# Side chains at the interface of a minibinder and the tape measure chaperone

The target is the tape measure chaperone.

Target sequence: MAKFKIKVGEKRPDFPLPIDFNTPDGKEATIVLIMKHVSQSDLNEMINRDEMTNLEFIKEMASGWELEDEFNDENIKWVAANYPAFVIAIPQTYIAALAGHRAKN

Starting minibinder sequence: SRLEEVVELAKKKKSGGNLKVLSETYSVIKEYRNGELTDISDEEAKELIKEIIKILESKKDRSPEVIFIISELKSLL

Co-folded model of the target and the binder:
């Protein structure tokens, strides 16, 4: 059993988040995003905004990915255009991770 | 039903690319494909799916994820 130390008020580090999705040709794929930590209440406020989109969520919440390509707006837009299931999977995967478990799918 | 909930959510959100609308819609698409919507007839489900398509198309959002979801919804008809 690993003991985790909590220090109140300490900024939480970014963390890797595997995003599982299916490609258009039906293959199972994973892209790992490097995600910023926010509180549950801040997350709920953000995801409930009327104008919050999946791309805006990536822009606000991700700081990188484990693809060999640079993490920038051009490449993010390319991935979204070719793998829309990936961008749709991100918020649910993040919500599950913040709750202490990963959503299946 | 889950489909009725998605219709109401899509009506409530003004943005066509709202992430909760798209996430919930994709989830219910998968449930329908897997035969998991057992509390609703196939005919009733398809009428609700048509309504979701109409709502999303009316918002005129052309983002790739919205286009994808509309296409996935249409594939169920």
């Amino acid at each position: 059993m690993a003991k985790f130390k909590i220090k109140v008020g300490e900024k939480r580090p970014d963390f890797p988040l595997p995003i599982d999705f299916n490609t258009p040709d039906g293959k199972e794929a994973t892209i790992v995003l490097i995600m910023k930590h926010v509180s549950q209440s801040d997350l709920n406020e953000m995801i409930n905004r009327d104008e919050m989109t999946n791309l805006e969520f990536i822009k606000e919440m991700a700081s990188g990915w484990e693809l060999e390509d640079e993490f920038n707006d051009e490449n993010i837009k390319w991935v979204a255009a070719n793998y829309p299931a990936f961008v749709i999977a991100i918020p649910q995967t993040y919500i599950a991770a913040l709750a202490g478990h990963r959503a299946k799918n | 039903s889950r489909l009725e909930e998605v219709v109401e959510l899509a009506k409530k959100k003004k943005s066509g690319g709202n992430l909760k609308v798209l996430s919930e819609t994709y989830s219910v698409i998968k449930e329908y494909r897997n035969g998991e919507l057992t509390d609703i007839s196939d005919e009733e489900a398809k009428e609700l799916i048509k309504e979701i398509i109409k709502i999303l198309e009316s918002k005129k959002d052309r983002s790739p994820e919205v286009i994808f979801i509309i296409s996935e919804l249409k594939s169920l008809l």

All structures and binding effects described here are computed, not measured.

## Helix 2 and the loop before it

The first trial makes the replacement K20→D in binder helix 2, after which the binder is predicted to hold the target less tightly. K20 lies against target I47 and N48 and hydrogen-bonds to N48, whereas D20 only grazes I47. Aspartate is probably too short to reach as lysine does, and it also reverses the charge. K20 stays.

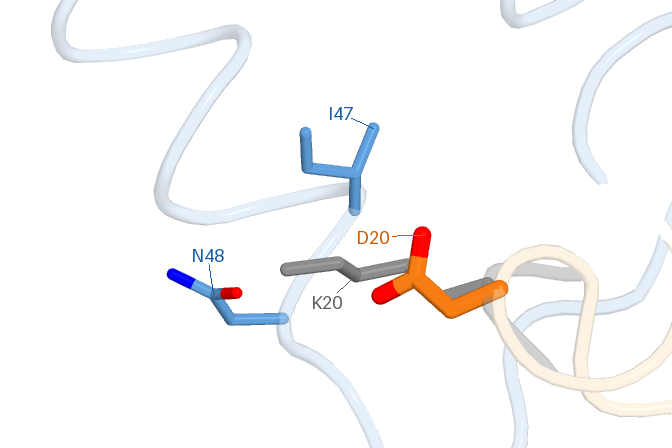
K20→D beside target I47 and N48, with the old side chain gray, the new one orange and target residues blue. In every panel, a dashed line is a polar contact in that particular model; a bond that most other predictions lack is treated as absent in the text.

According to the model, S23→T, a turn further along the helix, probably enhances recognition of the target. S23 touches and hydrogen-bonds to target Q92, while T23 only brushes P91 and Q92. Elsewhere, binder L22 gains contact with target I88, and binder K20 loses its packing against target I47 and N48. The added methyl group may shift the helix toward a more useful hydrophobic contact. T23 is carried forward.

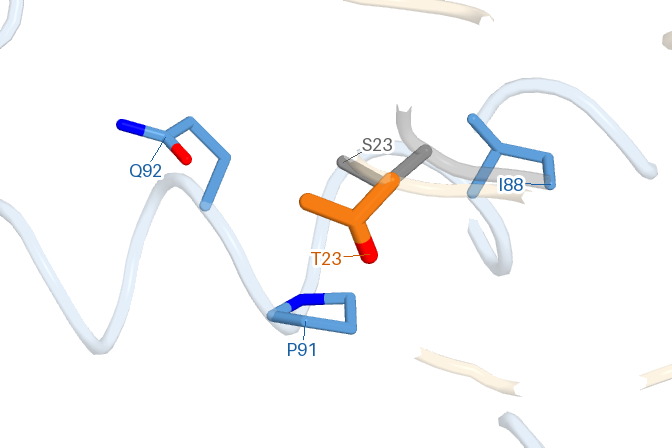
S23→T with target I88, P91 and Q92.

G17→F, in the binder loop before helix 2, is predicted to weaken binding. Glycine lightly touches target M52, T53 and N54, but phenylalanine finds no stable contact. A new hydrogen bond from binder K30 to the backbone of target K104 does not make up the difference. The loop may need glycine's small size or backbone freedom, and G17 is kept.

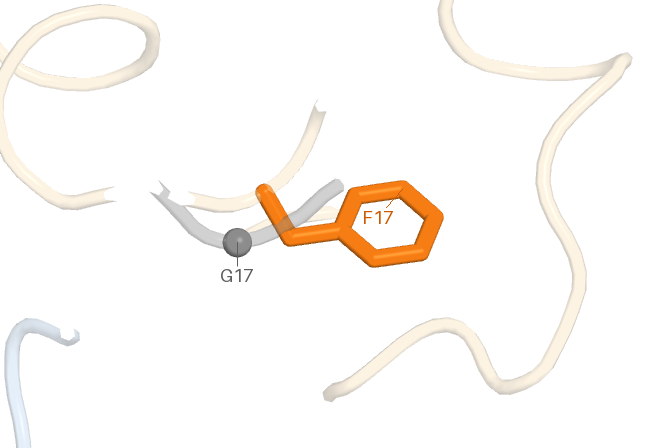
G17→F, with no target residue near enough to be drawn.

## Hydrophobic contacts and the neighboring loop

F68→M, in binder helix 4, yields a looser binder in the prediction. Both side chains rest on target P84, A85 and I88, so the contacts alone do not explain the loss. A rigid ring may cover this nonpolar patch better than a flexible chain does. F68 remains.

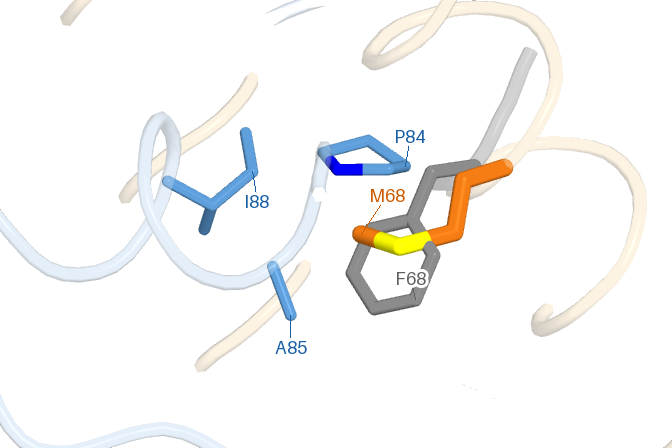
F68→M against target P84, A85 and I88.

The next trial assesses L19→E in helix 2, and the modelled binder falls far short of the best design so far. L19 nestles among target I47, M52, T53, F57 and P91, with a hydrogen bond joining its backbone to that of M52. E19 keeps that bond but loses I47 and F57, and binder L22 comes away from target I88. Placing a charge in this largely hydrophobic pocket is probably costly, and leucine stays.

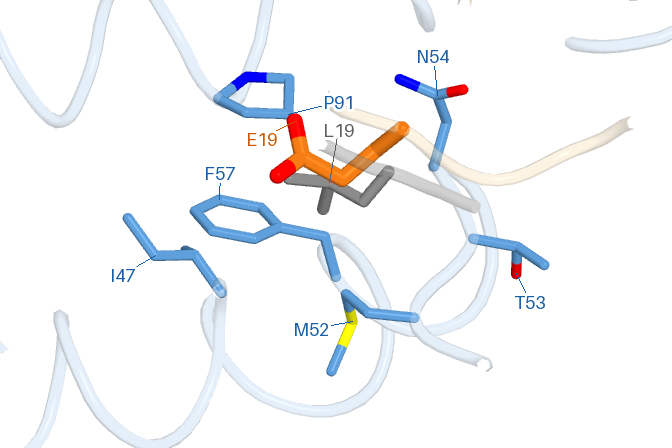
L19→E among target I47, M52, T53, N54, F57 and P91.

With S15→R in the loop, predicted affinity is higher than that of the best design so far. Serine hardly reaches target D50 and E51, whereas arginine lies along E51 and T53. Its length and positive charge plausibly suit this acidic target loop. R15 joins T23 in the design.

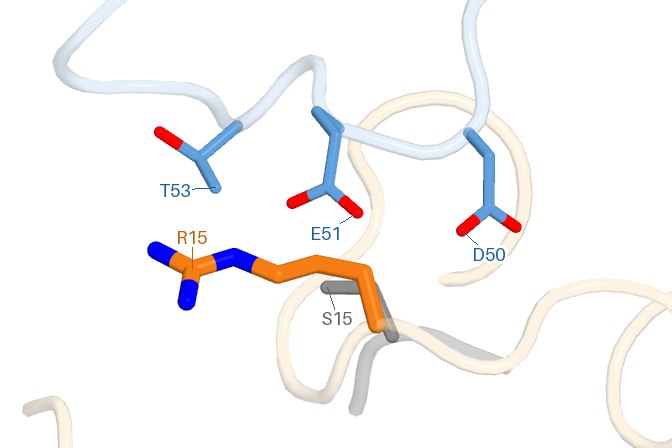
S15→R near target D50, E51 and T53.

Following L19→F, the binder is expected to bind much less tightly. Phenylalanine touches the same pocket residues as leucine and retains the backbone bond to target M52. Nearby, binder K13 trades packing on target D50 for a salt bridge, and binder K14 loses its backbone hydrogen bond to D50. These shifts do not clearly explain so large a loss, but the ring may be the wrong shape for the pocket. L19 is retained.

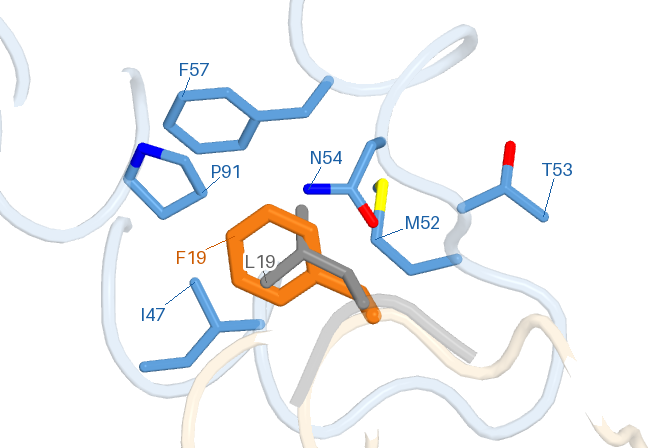
L19→F among target I47, M52, T53, N54, F57 and P91.

In the model, P64→V in helix 4 probably impairs recognition severely. Proline sits on target A80 and A81, while valine meets A81 and P84, and binder K13 stops packing against target D50. Both side chains are small and nonpolar, so proline's advantage may lie in its contact with A80 or in the backbone geometry its ring imposes. P64 stays.

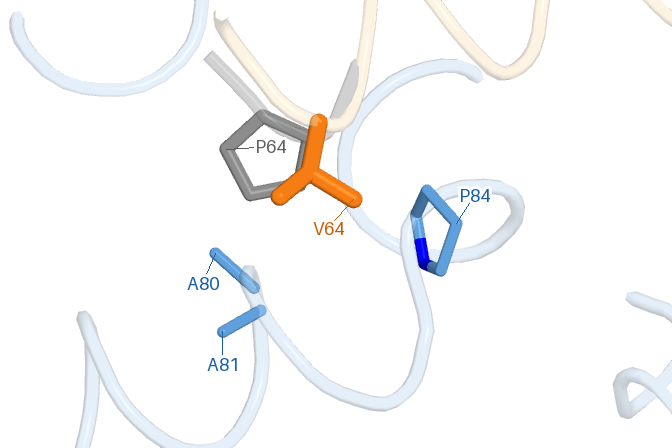
P64→V with target A80, A81 and P84.

L19→Y greatly weakens predicted binding. Leucine occupies the pocket around target I47, F57 and P91, but with tyrosine the binder cannot be placed reliably, so there are no new contacts to read. Together with the phenylalanine trial, this suggests that the pocket accommodates aromatic rings poorly. The replacement is dropped.

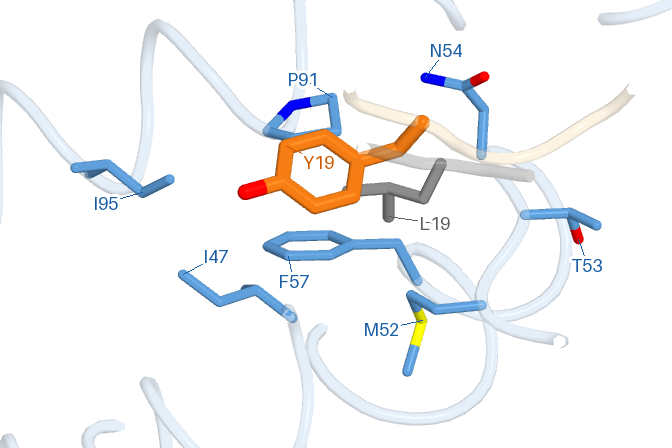
L19→Y with target I47, M52, T53, N54, F57, P91 and I95.

## Around target D50, I88 and Q92

Applied to the binder loop, K13→Y yields a looser predicted binder. Lysine lies against target D50 and hydrogen-bonds to the backbone of target N48. Tyrosine preserves only the D50 contact, and binder L22 loses its hold on target I88. A flexible, positive side chain seems better matched to a backbone carbonyl and a neighboring acid. K13 is kept.

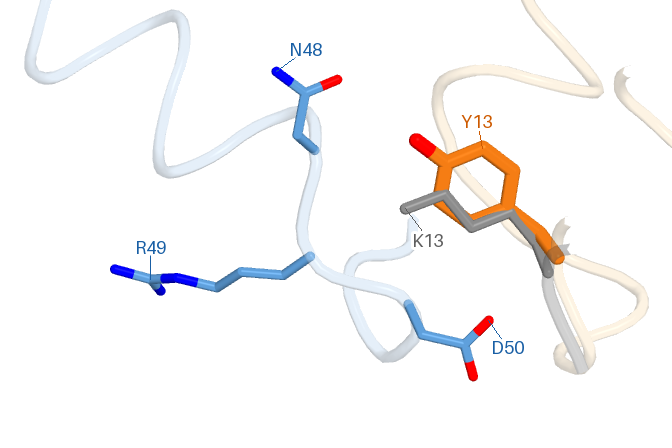
K13→Y beside target N48, R49 and D50.

When Y26→W is assessed in helix 2, the binder is computed to outperform the best design so far. Both rings rest on target I88. Binder K13 gains a salt bridge to target D50, while binder K14 loses its backbone bond to D50 and binder L19 loses contact with target N54. The larger indole may cover I88 more fully, though these mixed changes leave the cause uncertain. W26 is carried forward with R15 and T23.

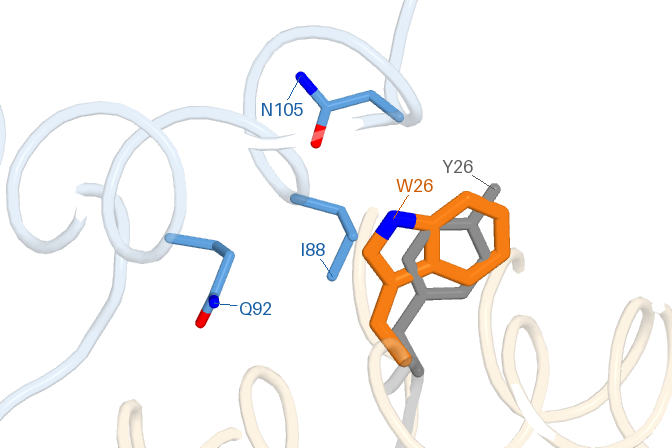
Y26→W with target I88, Q92 and N105.

For the loop replacement N18→Y, predicted affinity is lower. Asparagine hydrogen-bonds to the backbone of target R49 and D50, whereas tyrosine leans on E51. Binder K13 also loses its bond to target N48 and its packing on D50, and binder R15 leaves target T53. The compact amide probably helps align the two loops, so N18 remains.

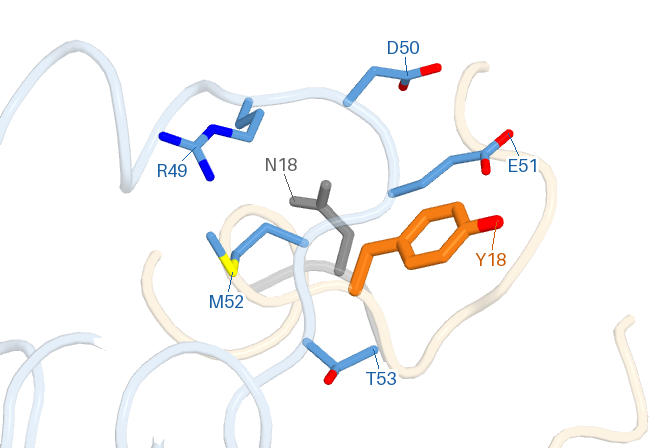
N18→Y alongside target R49, D50, E51, M52 and T53.

After T23→D, the binder is expected to bind about as tightly as the best design so far. Threonine only skims target P91 and Q92, while aspartate packs against Q92 and hydrogen-bonds to it through both backbone and side chain. Binder S27 also bonds to Q92 and binder L19 regains target N54, although binder K13 loses packing on target D50. The extra bonds bring no clear gain, perhaps because polar groups must give up water to form them. T23 stays.

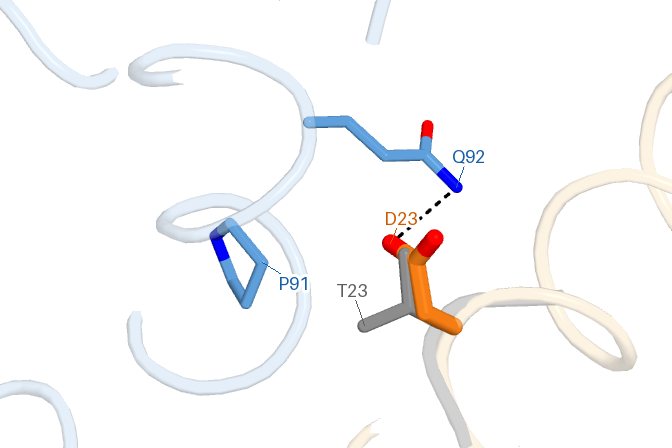
T23→D next to target P91 and Q92.

## The leucines of helix 2

The model indicates that L22→Q probably impairs recognition sharply. Leucine presses against target I88, but glutamine makes only glancing contact with N54 and I88. Binder L19 and T23 gain packing on target N54 and Q92, respectively, while binder K13 and R15 lose theirs on target D50 and T53. A polar amide is likely a poor partner for isoleucine, and L22 is kept.

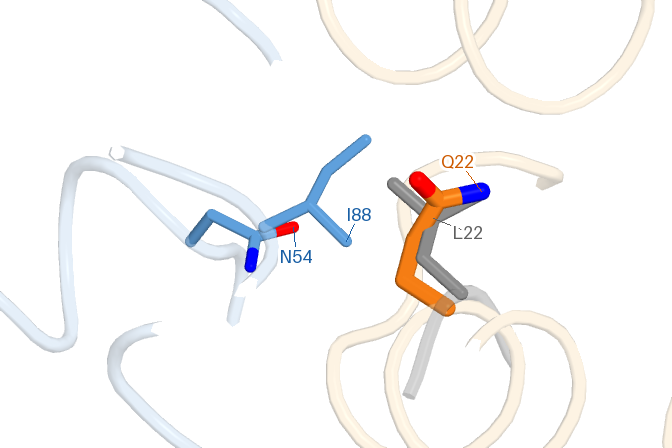
L22→Q with target N54 and I88.

L22→A weakens computed binding by a wide margin. Alanine no longer reaches target I88 and only grazes N54. Binder K20 regains target I47, but binder K13 loses its bond to target N48 and its packing on D50, and binder R15 loses target T53. Since a polar residue and a small nonpolar one both fare badly, position 22 appears to need hydrophobic bulk. Leucine stays.

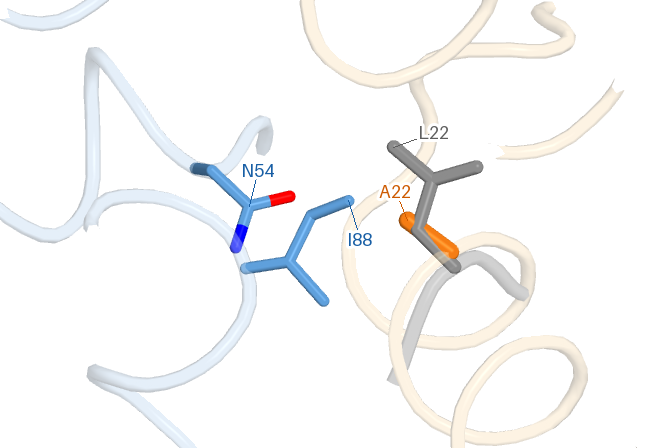
L22→A with target N54 and I88.

L19→P is predicted to yield a far looser binder. Where leucine fills the pocket and bonds to the backbone of target M52, proline gives no trustworthy bound arrangement. Proline lacks both leucine's reach and a backbone NH, and it can distort a helix, any of which could contribute. L19 is retained.

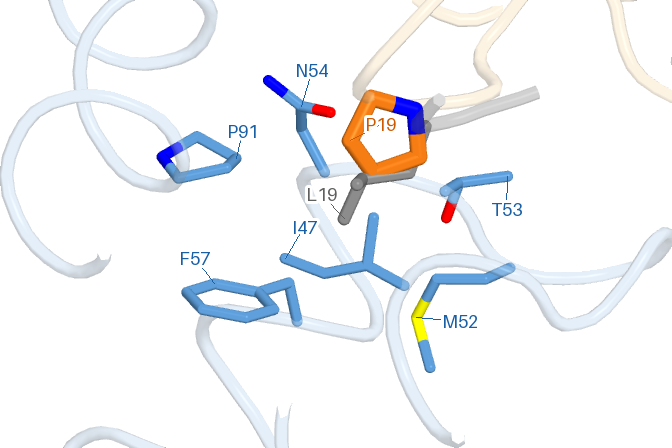
L19→P with target I47, M52, T53, N54, F57 and P91.

## The whole interface

The best design overall combines S15→R, S23→T and Y26→W. It is predicted to bind far better than the starting design, and its interface is modelled with confidence.

Final sequence: SRLEEVVELAKKKKRGGNLKVLTETWSVIKEYRNGELTDISDEEAKELIKEIIKILESKKDRSPEVIFIISELKSLL

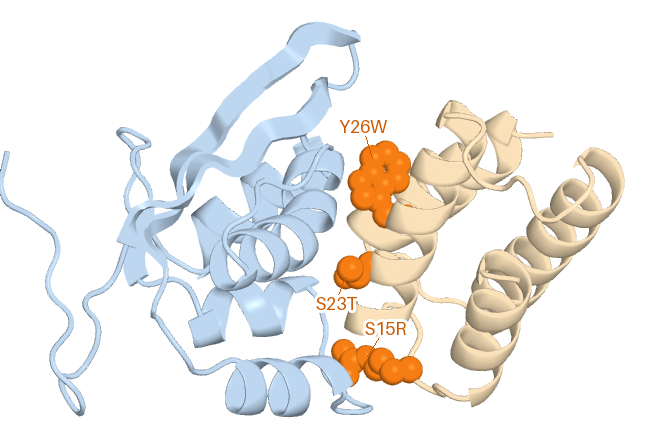
The final complex, with the target pale blue, the binder pale orange and the side chains changed from the start shown as orange spheres.

The predictions favor a binder that covers two hydrophobic areas of this target. Binder L19 fills the pocket formed by target I47, M52, T53, F57 and P91, where acidic, aromatic and proline replacements all fare much worse. Around target I88, the favored binder residues are leucine at 22, tryptophan at 26 and phenylalanine at 68, with proline at 64 resting on target A80 and A81. Binder E65 and I69 also touch I88, and binder K30 reaches target K104 and N105, but these positions are untested.

Facing the target's acidic loop, the predictions favor long, positive side chains: in the final model, binder K13 and R15 form salt bridges with target D50 and E51, respectively. They also favor glycine at binder position 17 and the hydrogen bonds of binder N18 and K20. At binder position 23, threonine does better than serine and about as well as aspartate. The changes to avoid are aromatic rings at binder positions 13, 17 and 18, aspartate at 20, methionine at 68 and, above all, the loss of L19, L22 or P64.